A binder at this site had to cover leucine, phenylalanine and alanine side chains spread over strands and neighbouring loops, while accommodating the polar and charged groups among them. The target was a type IV pilus biogenesis protein from Salipiger marinus, possibly a single domain of it, and the binder was a 125-residue nanobody. All structures and binding outcomes here came from structure prediction, not from measurement.

Target sequence: MAQTGTPPQIAATATTQAPLPRSRPLLLGVFGRDQHRAALVLKKNGRTEAVGIGDMVDGAQVVAIDQNRIALARRGAAQWITLPN

Starting nanobody: QVQLVESGGGVVQPGRSLRLSCAASGSVSSIYEMGWYRQAPGKQRELVASIWLQIGVINYADSVKGRFTISRDNSKNTMYLQMNSLKPEDTAVYYCYANAVVLNPSGRWEVEKYWGQGTQVTVSS

This is the structural model for those sequences.
């Protein structure tokens, strides 16, 4: 990382839109295209991390990254998580 | 890589306004958060305002709420900080920053923070 530690958490005070969902991991952004995409996620421990296919997030493996969602797998079961609106 | 160029700082009287600009270039599609920090003499750098680009979350420091407004011109990849009702305690060097998602040479994704050079804002008679 070019900076020490993870980026600061998203501050919830004084936002211009509805509060973020409480569920974790939370998808904060998707970057890149096709087979070379990354997802920015807010984890259970409150830290933000950029991840790609094959990386672990909160005990689940990232198995797909689309334009606005990621798929996380635990023990063979997959759950899709979409960018908050 | 992301480059940030600030402008708009200066010396103004209390109660007046300034508008800071931060032009981003390079890998601008990788940026997920942009904003402003400031650092006054003898103080730690503090967050002034930020915007999370894909989710639309905007944050302000309590000391500037209602007086400062962060905004973007997407066509120019430029972020602005409109600073109204300036007070002597707003005197500081203001730094534009951007946080981006990058792919490092080893093939791993990581986050990286980029800073502008800073622009001085002085509020004094």
């Amino acid at each position: 990382m070019a900076q020490t530690g993870t980026p600061p958490q998203i501050a919830a005070t004084a936002t211009t839109q509805a509060p973020l969902p409480r569920s974790r991991p939370l998808l904060l952004g998707v970057f890149g295209r096709d087979q070379h995409r990354a997802a920015l996620v807010l984890k259970k421990n409150g830290r933000t991390e950029a991840v790609g296919i094959g990386d672990m997030v909160d005990g689940a493996q990232v198995v797909a990254i689309d334009q606005n969602r990621i798929a996380l797998a635990r023990r063979g079961a997959a759950q899709w998580i979409t960018l908050p609106n | 890589q992301v480059q940030l160029v600030e402008s708009g700082g200066g010396v103004v009287q209390p109660g007046r306004s300034l508008r800071l600009s931060c032009a981003a270039s390079g890998s601008v599609s990788s940026i997920y958060e942009m904003g402003w920090y400031r650092q006054a003499p003898g103080k730690q750098r503090e967050l002034v305002a930020s915007i999370w680009l894909q989710i639309g979350v905007i944050n302000y420091a309590d000391s500037v709420k209602g007086r400062f407004t962060i905004s973007r011109d997407n066509s120019k990849n430029t972020m602005y900080l409109q600073m109204n009702s300036l007070k002597p305690e707003d005197t500081a060097v203001y730094y534009c920053y951007a946080n981006a998602v990058v792919l490092n040479p080893s093939g791993r994704w990581e986050v990286e923070k980029y800073w502008g050079q800073g622009t001085q804002v002085t509020v004094s008679s």

Numbering runs sequentially along each chain and follows no antibody scheme. At the start, the nanobody's Y32 in CDR1 lay against target F31 and L40. In CDR2, W52 and I55 met target L28, and Q54 hydrogen-bonded to the backbone of target V30. In CDR3, V101 and W109 covered a patch including target A38, L40 and A50. Every mutation was made in the nanobody, and each mutant was compared with the working design, the best one up to that point.

G56->L added a side chain in CDR2, where the glycine had only grazed target Q17. Predicted affinity rose, and the mutant became the working design. The leucine made just light contact with target Q17 and N85, and the pose shifted. Such contacts hardly explained the gain, though replacing a flexible glycine may have steadied the loop.

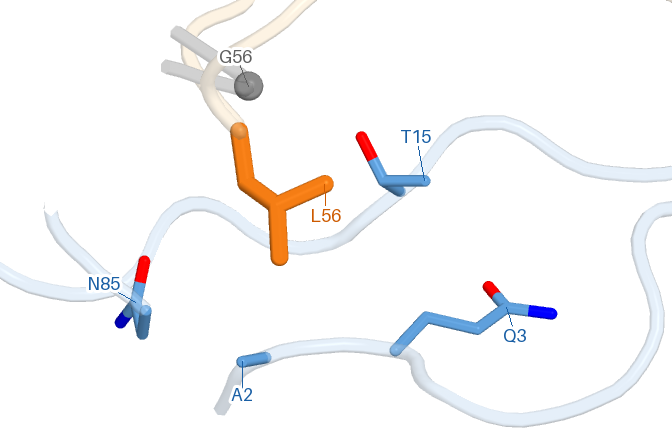
G56->L near target A2, Q3, T15 and N85, with the old residue in gray laid onto the new pose, the new side chain in orange and the target in blue. Only one of the repeated predictions is pictured each time, with dashes for its possible hydrogen bonds; the description keeps to bonds found in a majority of the models.

S29->R and Y32->E were made together in CDR1. The serine had brushed target F31, while the tyrosine had rested on target F31 and L40. The mutant scored far below the working design, and the model could not place it with confidence. A charged glutamate would be costly to bury on that nonpolar patch, but the arginine could also have been responsible.

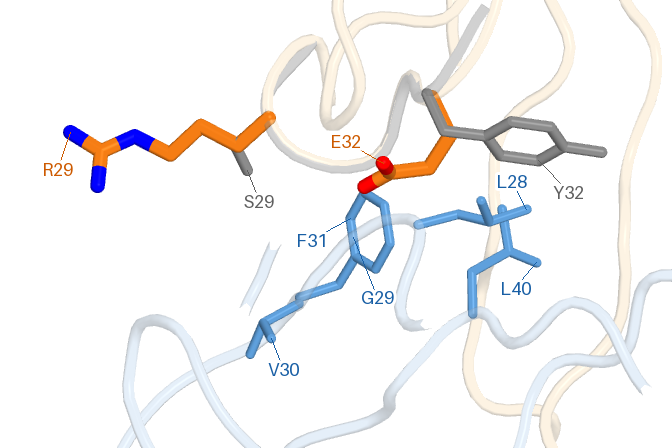
S29->R and Y32->E on the earlier pose, with target L28, G29, V30, F31 and L40.

S30->N and I55->M altered a CDR1 serine at the edge of target F31 and a CDR2 isoleucine seated against target L28 and P84. Predicted affinity fell. N30 still only skimmed target F31, and M55 kept target L28 but lost P84. The pose moved, and the nanobody's V57 came off target L20. The flexible methionine may have fitted less well than a branched residue, although neither mutation was tested alone.

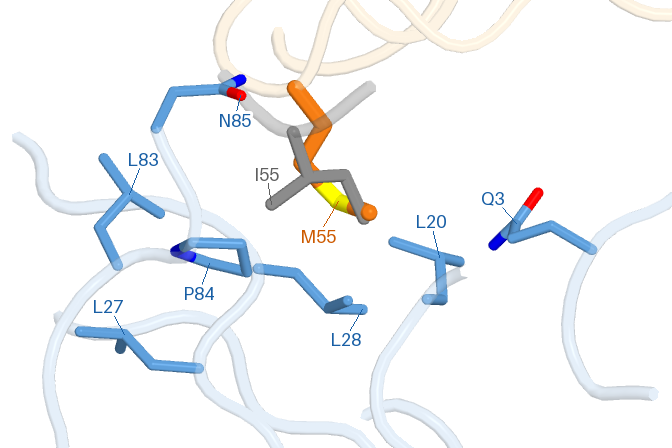
I55->M with target L20, L27, L28, L83 and P84.

S29->Q and Y32->L replaced the serine beside target F31 and the tyrosine on target F31 and L40 with uncharged residues. Predicted affinity fell steeply, and again no reliable pose emerged. Charge therefore could not explain both CDR1 failures. Either the shape at position 32 or the loss of S29 might have mattered.

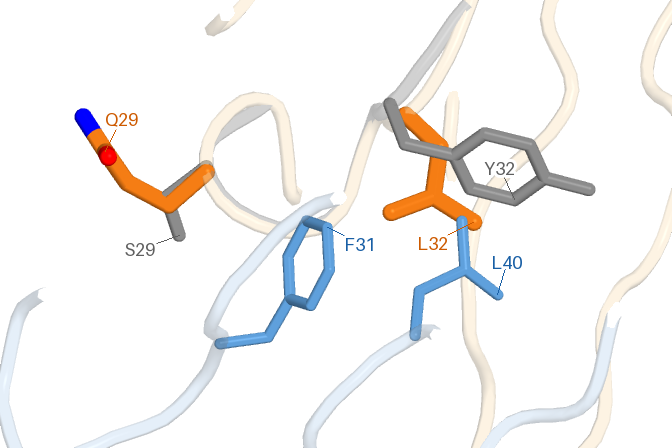
S29->Q and Y32->L on the earlier pose, with target F31 and L40.

V111->Q put a longer, polar side chain in CDR3, where the valine had scarcely reached target L40 and A50. This mutant scored far above the working design and replaced it. In a shifted pose, Q111 lay against target L40 and T48 and hydrogen-bonded to T48. Glutamine probably suited this spot because its methylenes could cover the leucine while its amide paired with the threonine.

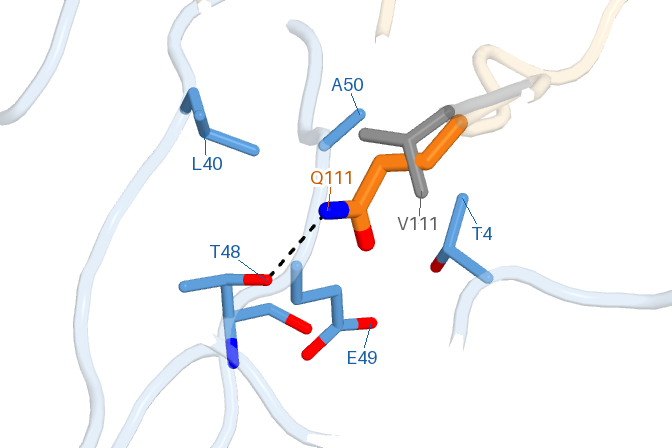
V111->Q with target T4, L40, T48, E49 and A50.

I58->L swapped isomers at a CDR2 position that by then only grazed target T15. Predicted affinity held level, so isoleucine stayed. The leucine brushed target A11, T13, A14 and T15, apparently too lightly to matter.

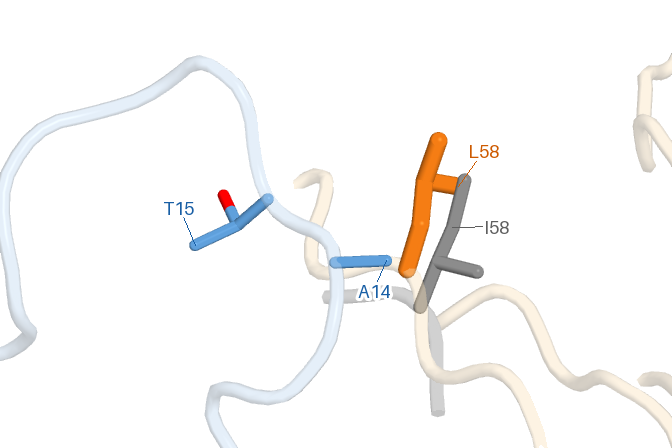
I58->L with target A14 and T15.

W52->Y shrank the CDR2 aromatic that covered target L28 and L40. The mutant scored below the working design. The pose shifted, leaving the tyrosine with only a faint contact to target L28. The broader indole was probably needed to span both leucines.

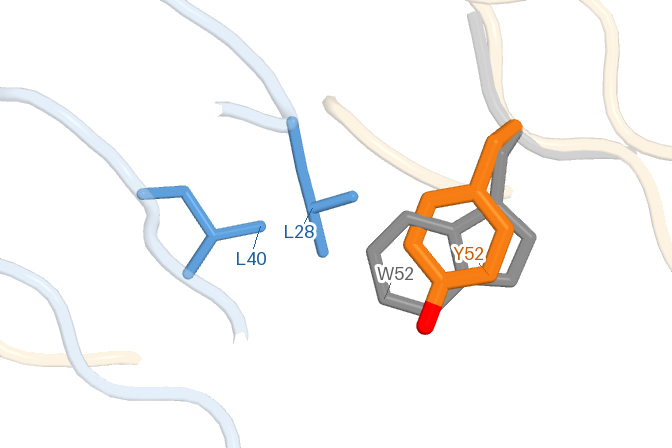
W52->Y with target L28 and L40.

I31->L and Y32->F changed neighbours in CDR1, an isoleucine at the fringe of target F31 and the tyrosine on target F31 and L40. Predicted affinity barely moved, and neither was kept. L31 stayed peripheral, while F32 retained both partners and added target P8. The nanobody's Q111 also gained a hydrogen bond to the backbone of target T48. The tyrosine hydroxyl thus seemed dispensable.

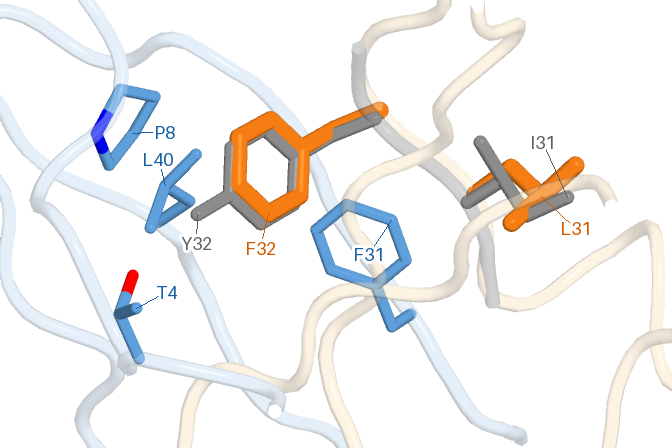
I31->L and Y32->F with target T4, P8, F31 and L40.

I58->T introduced a small polar residue where isoleucine skimmed target T15. The mutant scored about level with the working design. After a change of pose the threonine just reached target T13, suggesting that a hydrophobic side chain contributed little here.

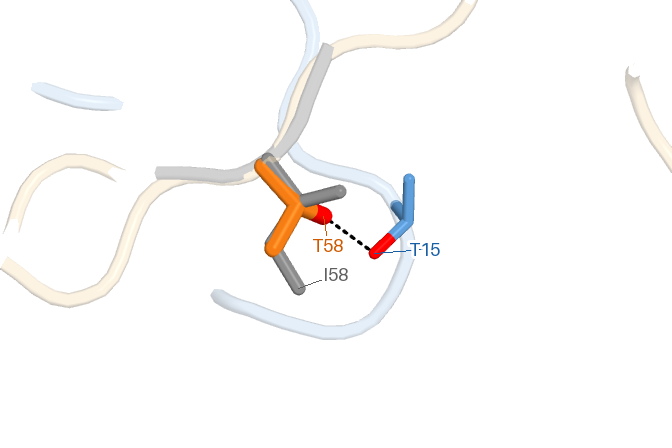
I58->T with target T15.

V101->Y enlarged a CDR3 residue that sat against target F31 and A50. Predicted affinity fell sharply. The tyrosine kept those contacts, added target L40 and hydrogen-bonded to target Q3, but the pose rearranged. The nanobody's W109 left target R37 and A50 for F31 and G32, its Q111 lost target L40, and its W52 picked up target I10. The ring probably gained its contacts by displacing better-placed neighbours.

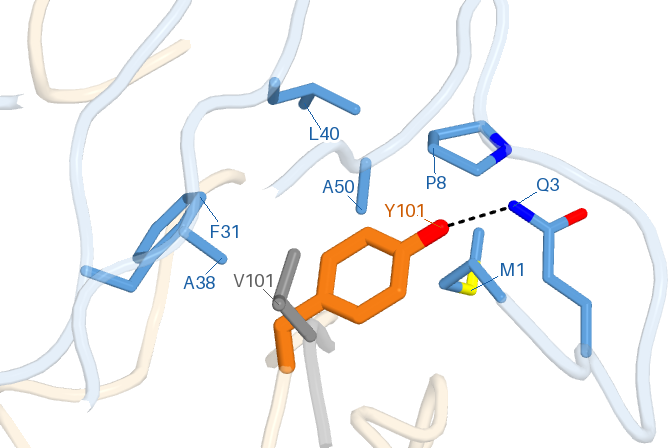
V101->Y with target Q3, F31, A38, L40 and A50.

S30->G removed a CDR1 side chain that lightly touched target F31. Predicted affinity was essentially unchanged, and serine was retained. The glycine remained at the edge of target F31, while the pose shifted and the nanobody's W109 lost target A50. The serine side chain appeared to add little.

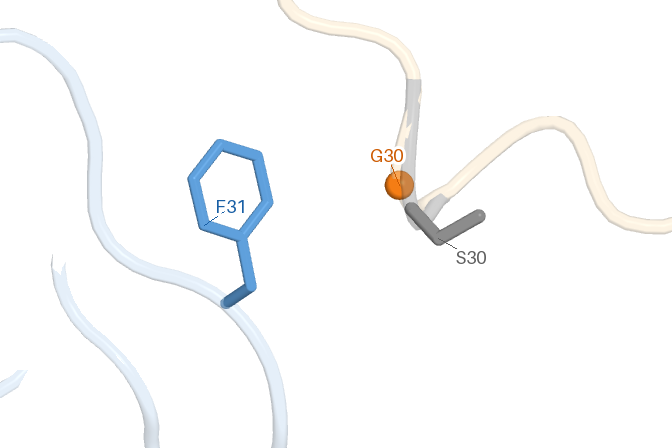
S30->G with target F31.

I58->K placed a positive charge where isoleucine had marginal contact with target T15. The mutant scored on a par with the working design. The lysine skirted target A14, T15 and T16, and the nanobody's W52 reached target I10 in a shifted pose. A position that accepted leucine, threonine and lysine alike was probably largely exposed.

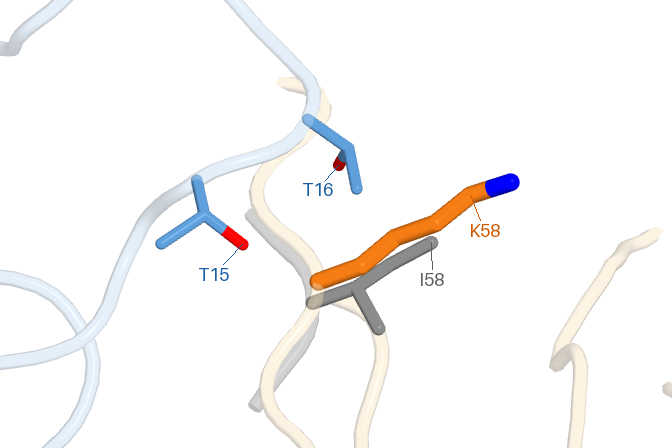
I58->K with target T15 and T16.

Y32->A and V57->Y removed the CDR1 ring from target F31 and L40 and enlarged a CDR2 valine that leaned on target L20. Predicted affinity rose, and both mutations entered the working design. A32 kept only target F31, whereas Y57 stretched across target Q17, P19 and L20. In the new pose, the nanobody's W52 reached target T48 and its Q111 added a hydrogen bond to that residue's backbone. Tyrosine plausibly suited the loop because rings pack well against proline and leucine, but the credit could not be divided. An aromatic at position 32 was evidently not essential in this setting.

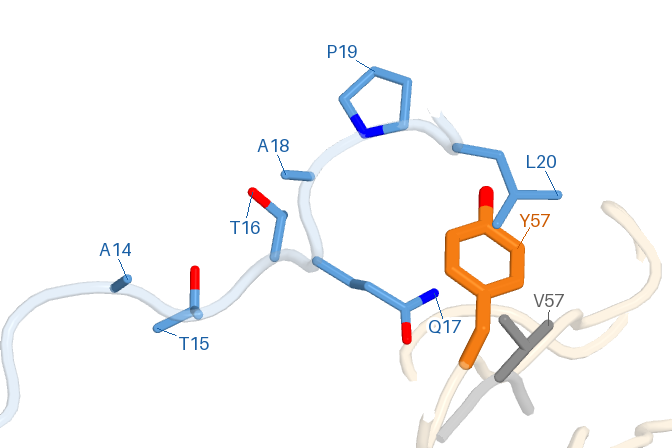
V57->Y with target T16, Q17, A18, P19 and L20.

Q111->S shortened the CDR3 residue that lay on target L40 and T48 and hydrogen-bonded to T48, including its backbone. The mutant scored below the working design. The pose shifted, and the serine made only glancing contact with target L40 and A50. Although polar, it was presumably too short to reach the threonine.

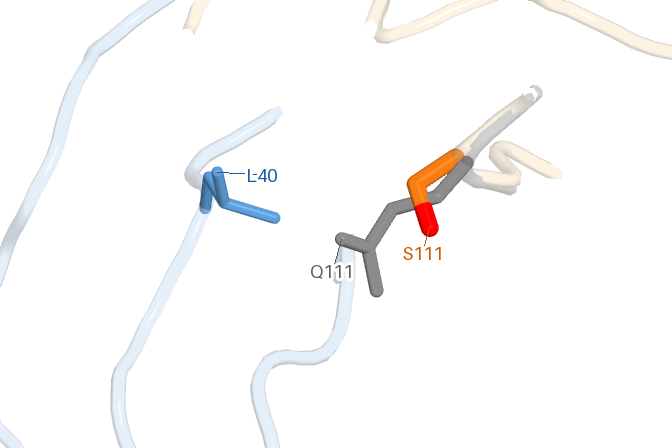
Q111->S with target L40.

L56->F put an aromatic ring where the CDR2 leucine grazed target Q17. Predicted affinity stayed about the same, and leucine remained. The phenylalanine touched target Q17 just as lightly, while the nanobody's V101 regained target A50 in a shifted pose. This fitted the idea that leaving glycine mattered more than any particular packing.

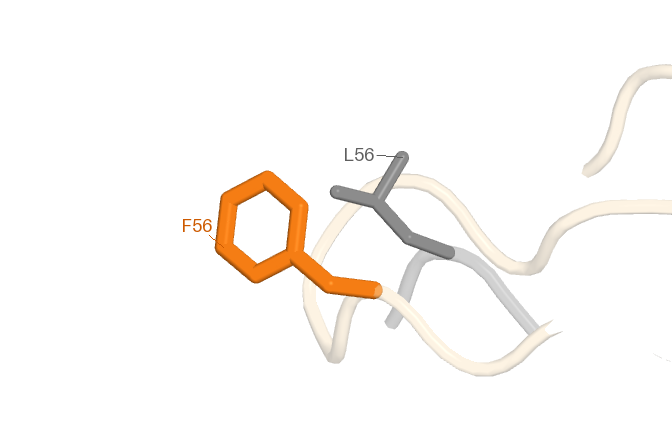
Close-up of L56->F, with no target residue near enough to be drawn.

I31->L, this time alone, changed the CDR1 isoleucine bordering target F31. The mutant scored level with the working design and was set aside. The leucine stayed just as peripheral. A salt bridge between the nanobody's R108 and target D55 disappeared, which suggested that this pair contributed little.

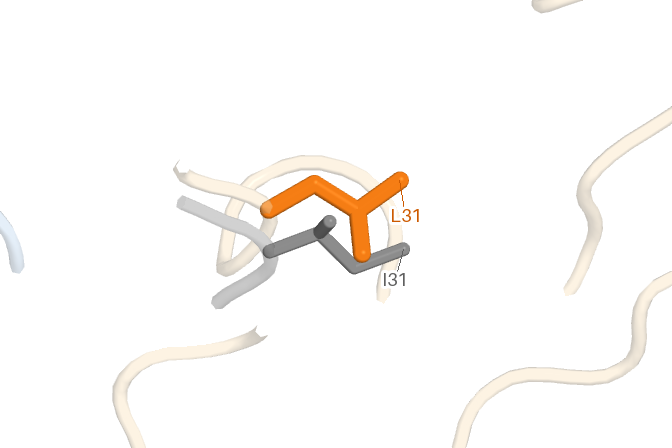
Close-up of I31->L, with no target residue within drawing range.

A32->P introduced proline where the CDR1 alanine rested on target F31. Predicted affinity dropped a long way. Yet P32 contacted both target F31 and L40, and the nanobody's Q54 and V101 gained target F31 and A50, respectively. The contacts did not explain the loss. Proline restricts the backbone and lacks an amide hydrogen, so it may have strained the loop.

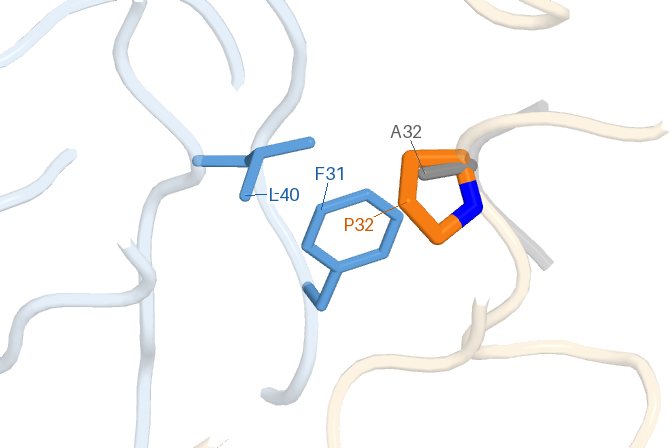
A32->P with target F31 and L40.

Y57->M and Q111->I replaced the CDR2 ring on target Q17, P19 and L20 and the CDR3 amide that met target L40 and hydrogen-bonded to T48. The mutant scored far below the working design. M57 held only target L20, and I111 still lay against target L40 and T48 but formed no hydrogen bonds. As the pose moved, the nanobody's W52 lost target T48 and its R108 lost target D55. Both the reduced loop coverage and the missing hydrogen bonds could have contributed.

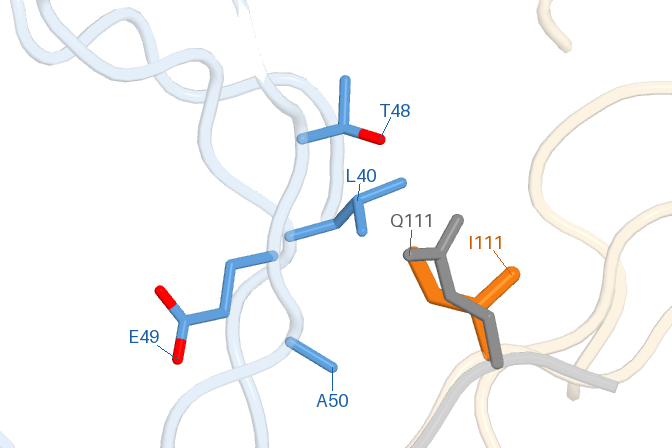
Q111->I with target L40, T48, E49 and A50.

I55->T made a smaller, more polar residue of the CDR2 isoleucine against target L28, L83 and P84. Predicted affinity showed no clear change, so the working design stood. The threonine kept target L28 and P84, perhaps because it shares isoleucine's branching near the backbone. The pose shifted, and the nanobody's L56 gained target T16 and a backbone hydrogen bond with target A18. Its Y57 traded target Q17 and P19 for P21, and its I58 lost a backbone hydrogen bond to target Q17. These gains and losses may have cancelled.

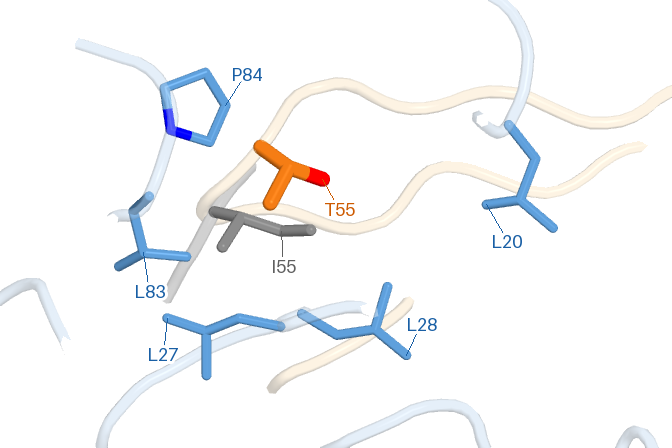
I55->T with target L20, L27, L28, L83 and P84.

The best design overall carried Y32->A, G56->L, V57->Y and V111->Q. Its predicted affinity was far above that of the starting nanobody, and its interface was modelled with confidence.

Final nanobody: QVQLVESGGGVVQPGRSLRLSCAASGSVSSIAEMGWYRQAPGKQRELVASIWLQILYINYADSVKGRFTISRDNSKNTMYLQMNSLKPEDTAVYYCYANAVVLNPSGRWEQEKYWGQGTQVTVSS

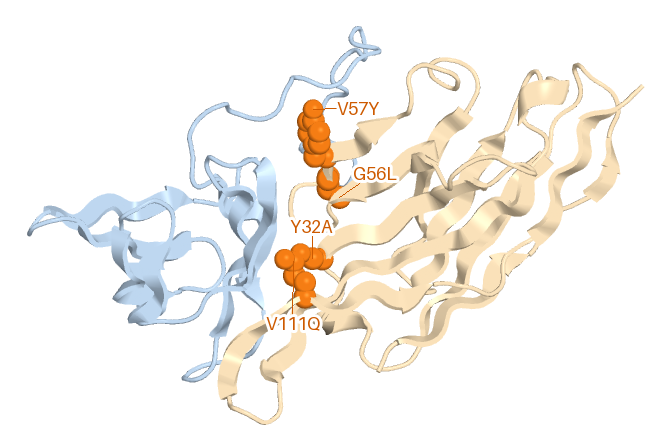
The final complex, with the target in pale blue, the nanobody in pale orange and the side chains that differ from the start as orange spheres.

The predictions favored a binder that covered target L28, F31 and L40 with well-fitting nonpolar groups and offered hydrogen bonds to target T48. On the nanobody, that meant a broad tryptophan at 52, a compact valine at 101 and, most clearly, a long polar glutamine at 111. They also favored a branched isoleucine or threonine at 55, leucine or phenylalanine over glycine at 56, and tyrosine at 57 across the target's Q17 to L20 loop, together with alanine at 32. The nanobody's Q54, bonded to the backbone of target V30, and W109, on target H36, R37, A38 and A50, also carried the modelled interface but were never varied. Binder positions 31 and 58 tolerated the changes tried, as did 30 for glycine. The predictions argued against proline at 32, tyrosine at 52 or 101, a short or purely nonpolar residue at 111, and a longer residue at 29 combined with glutamate or leucine at 32.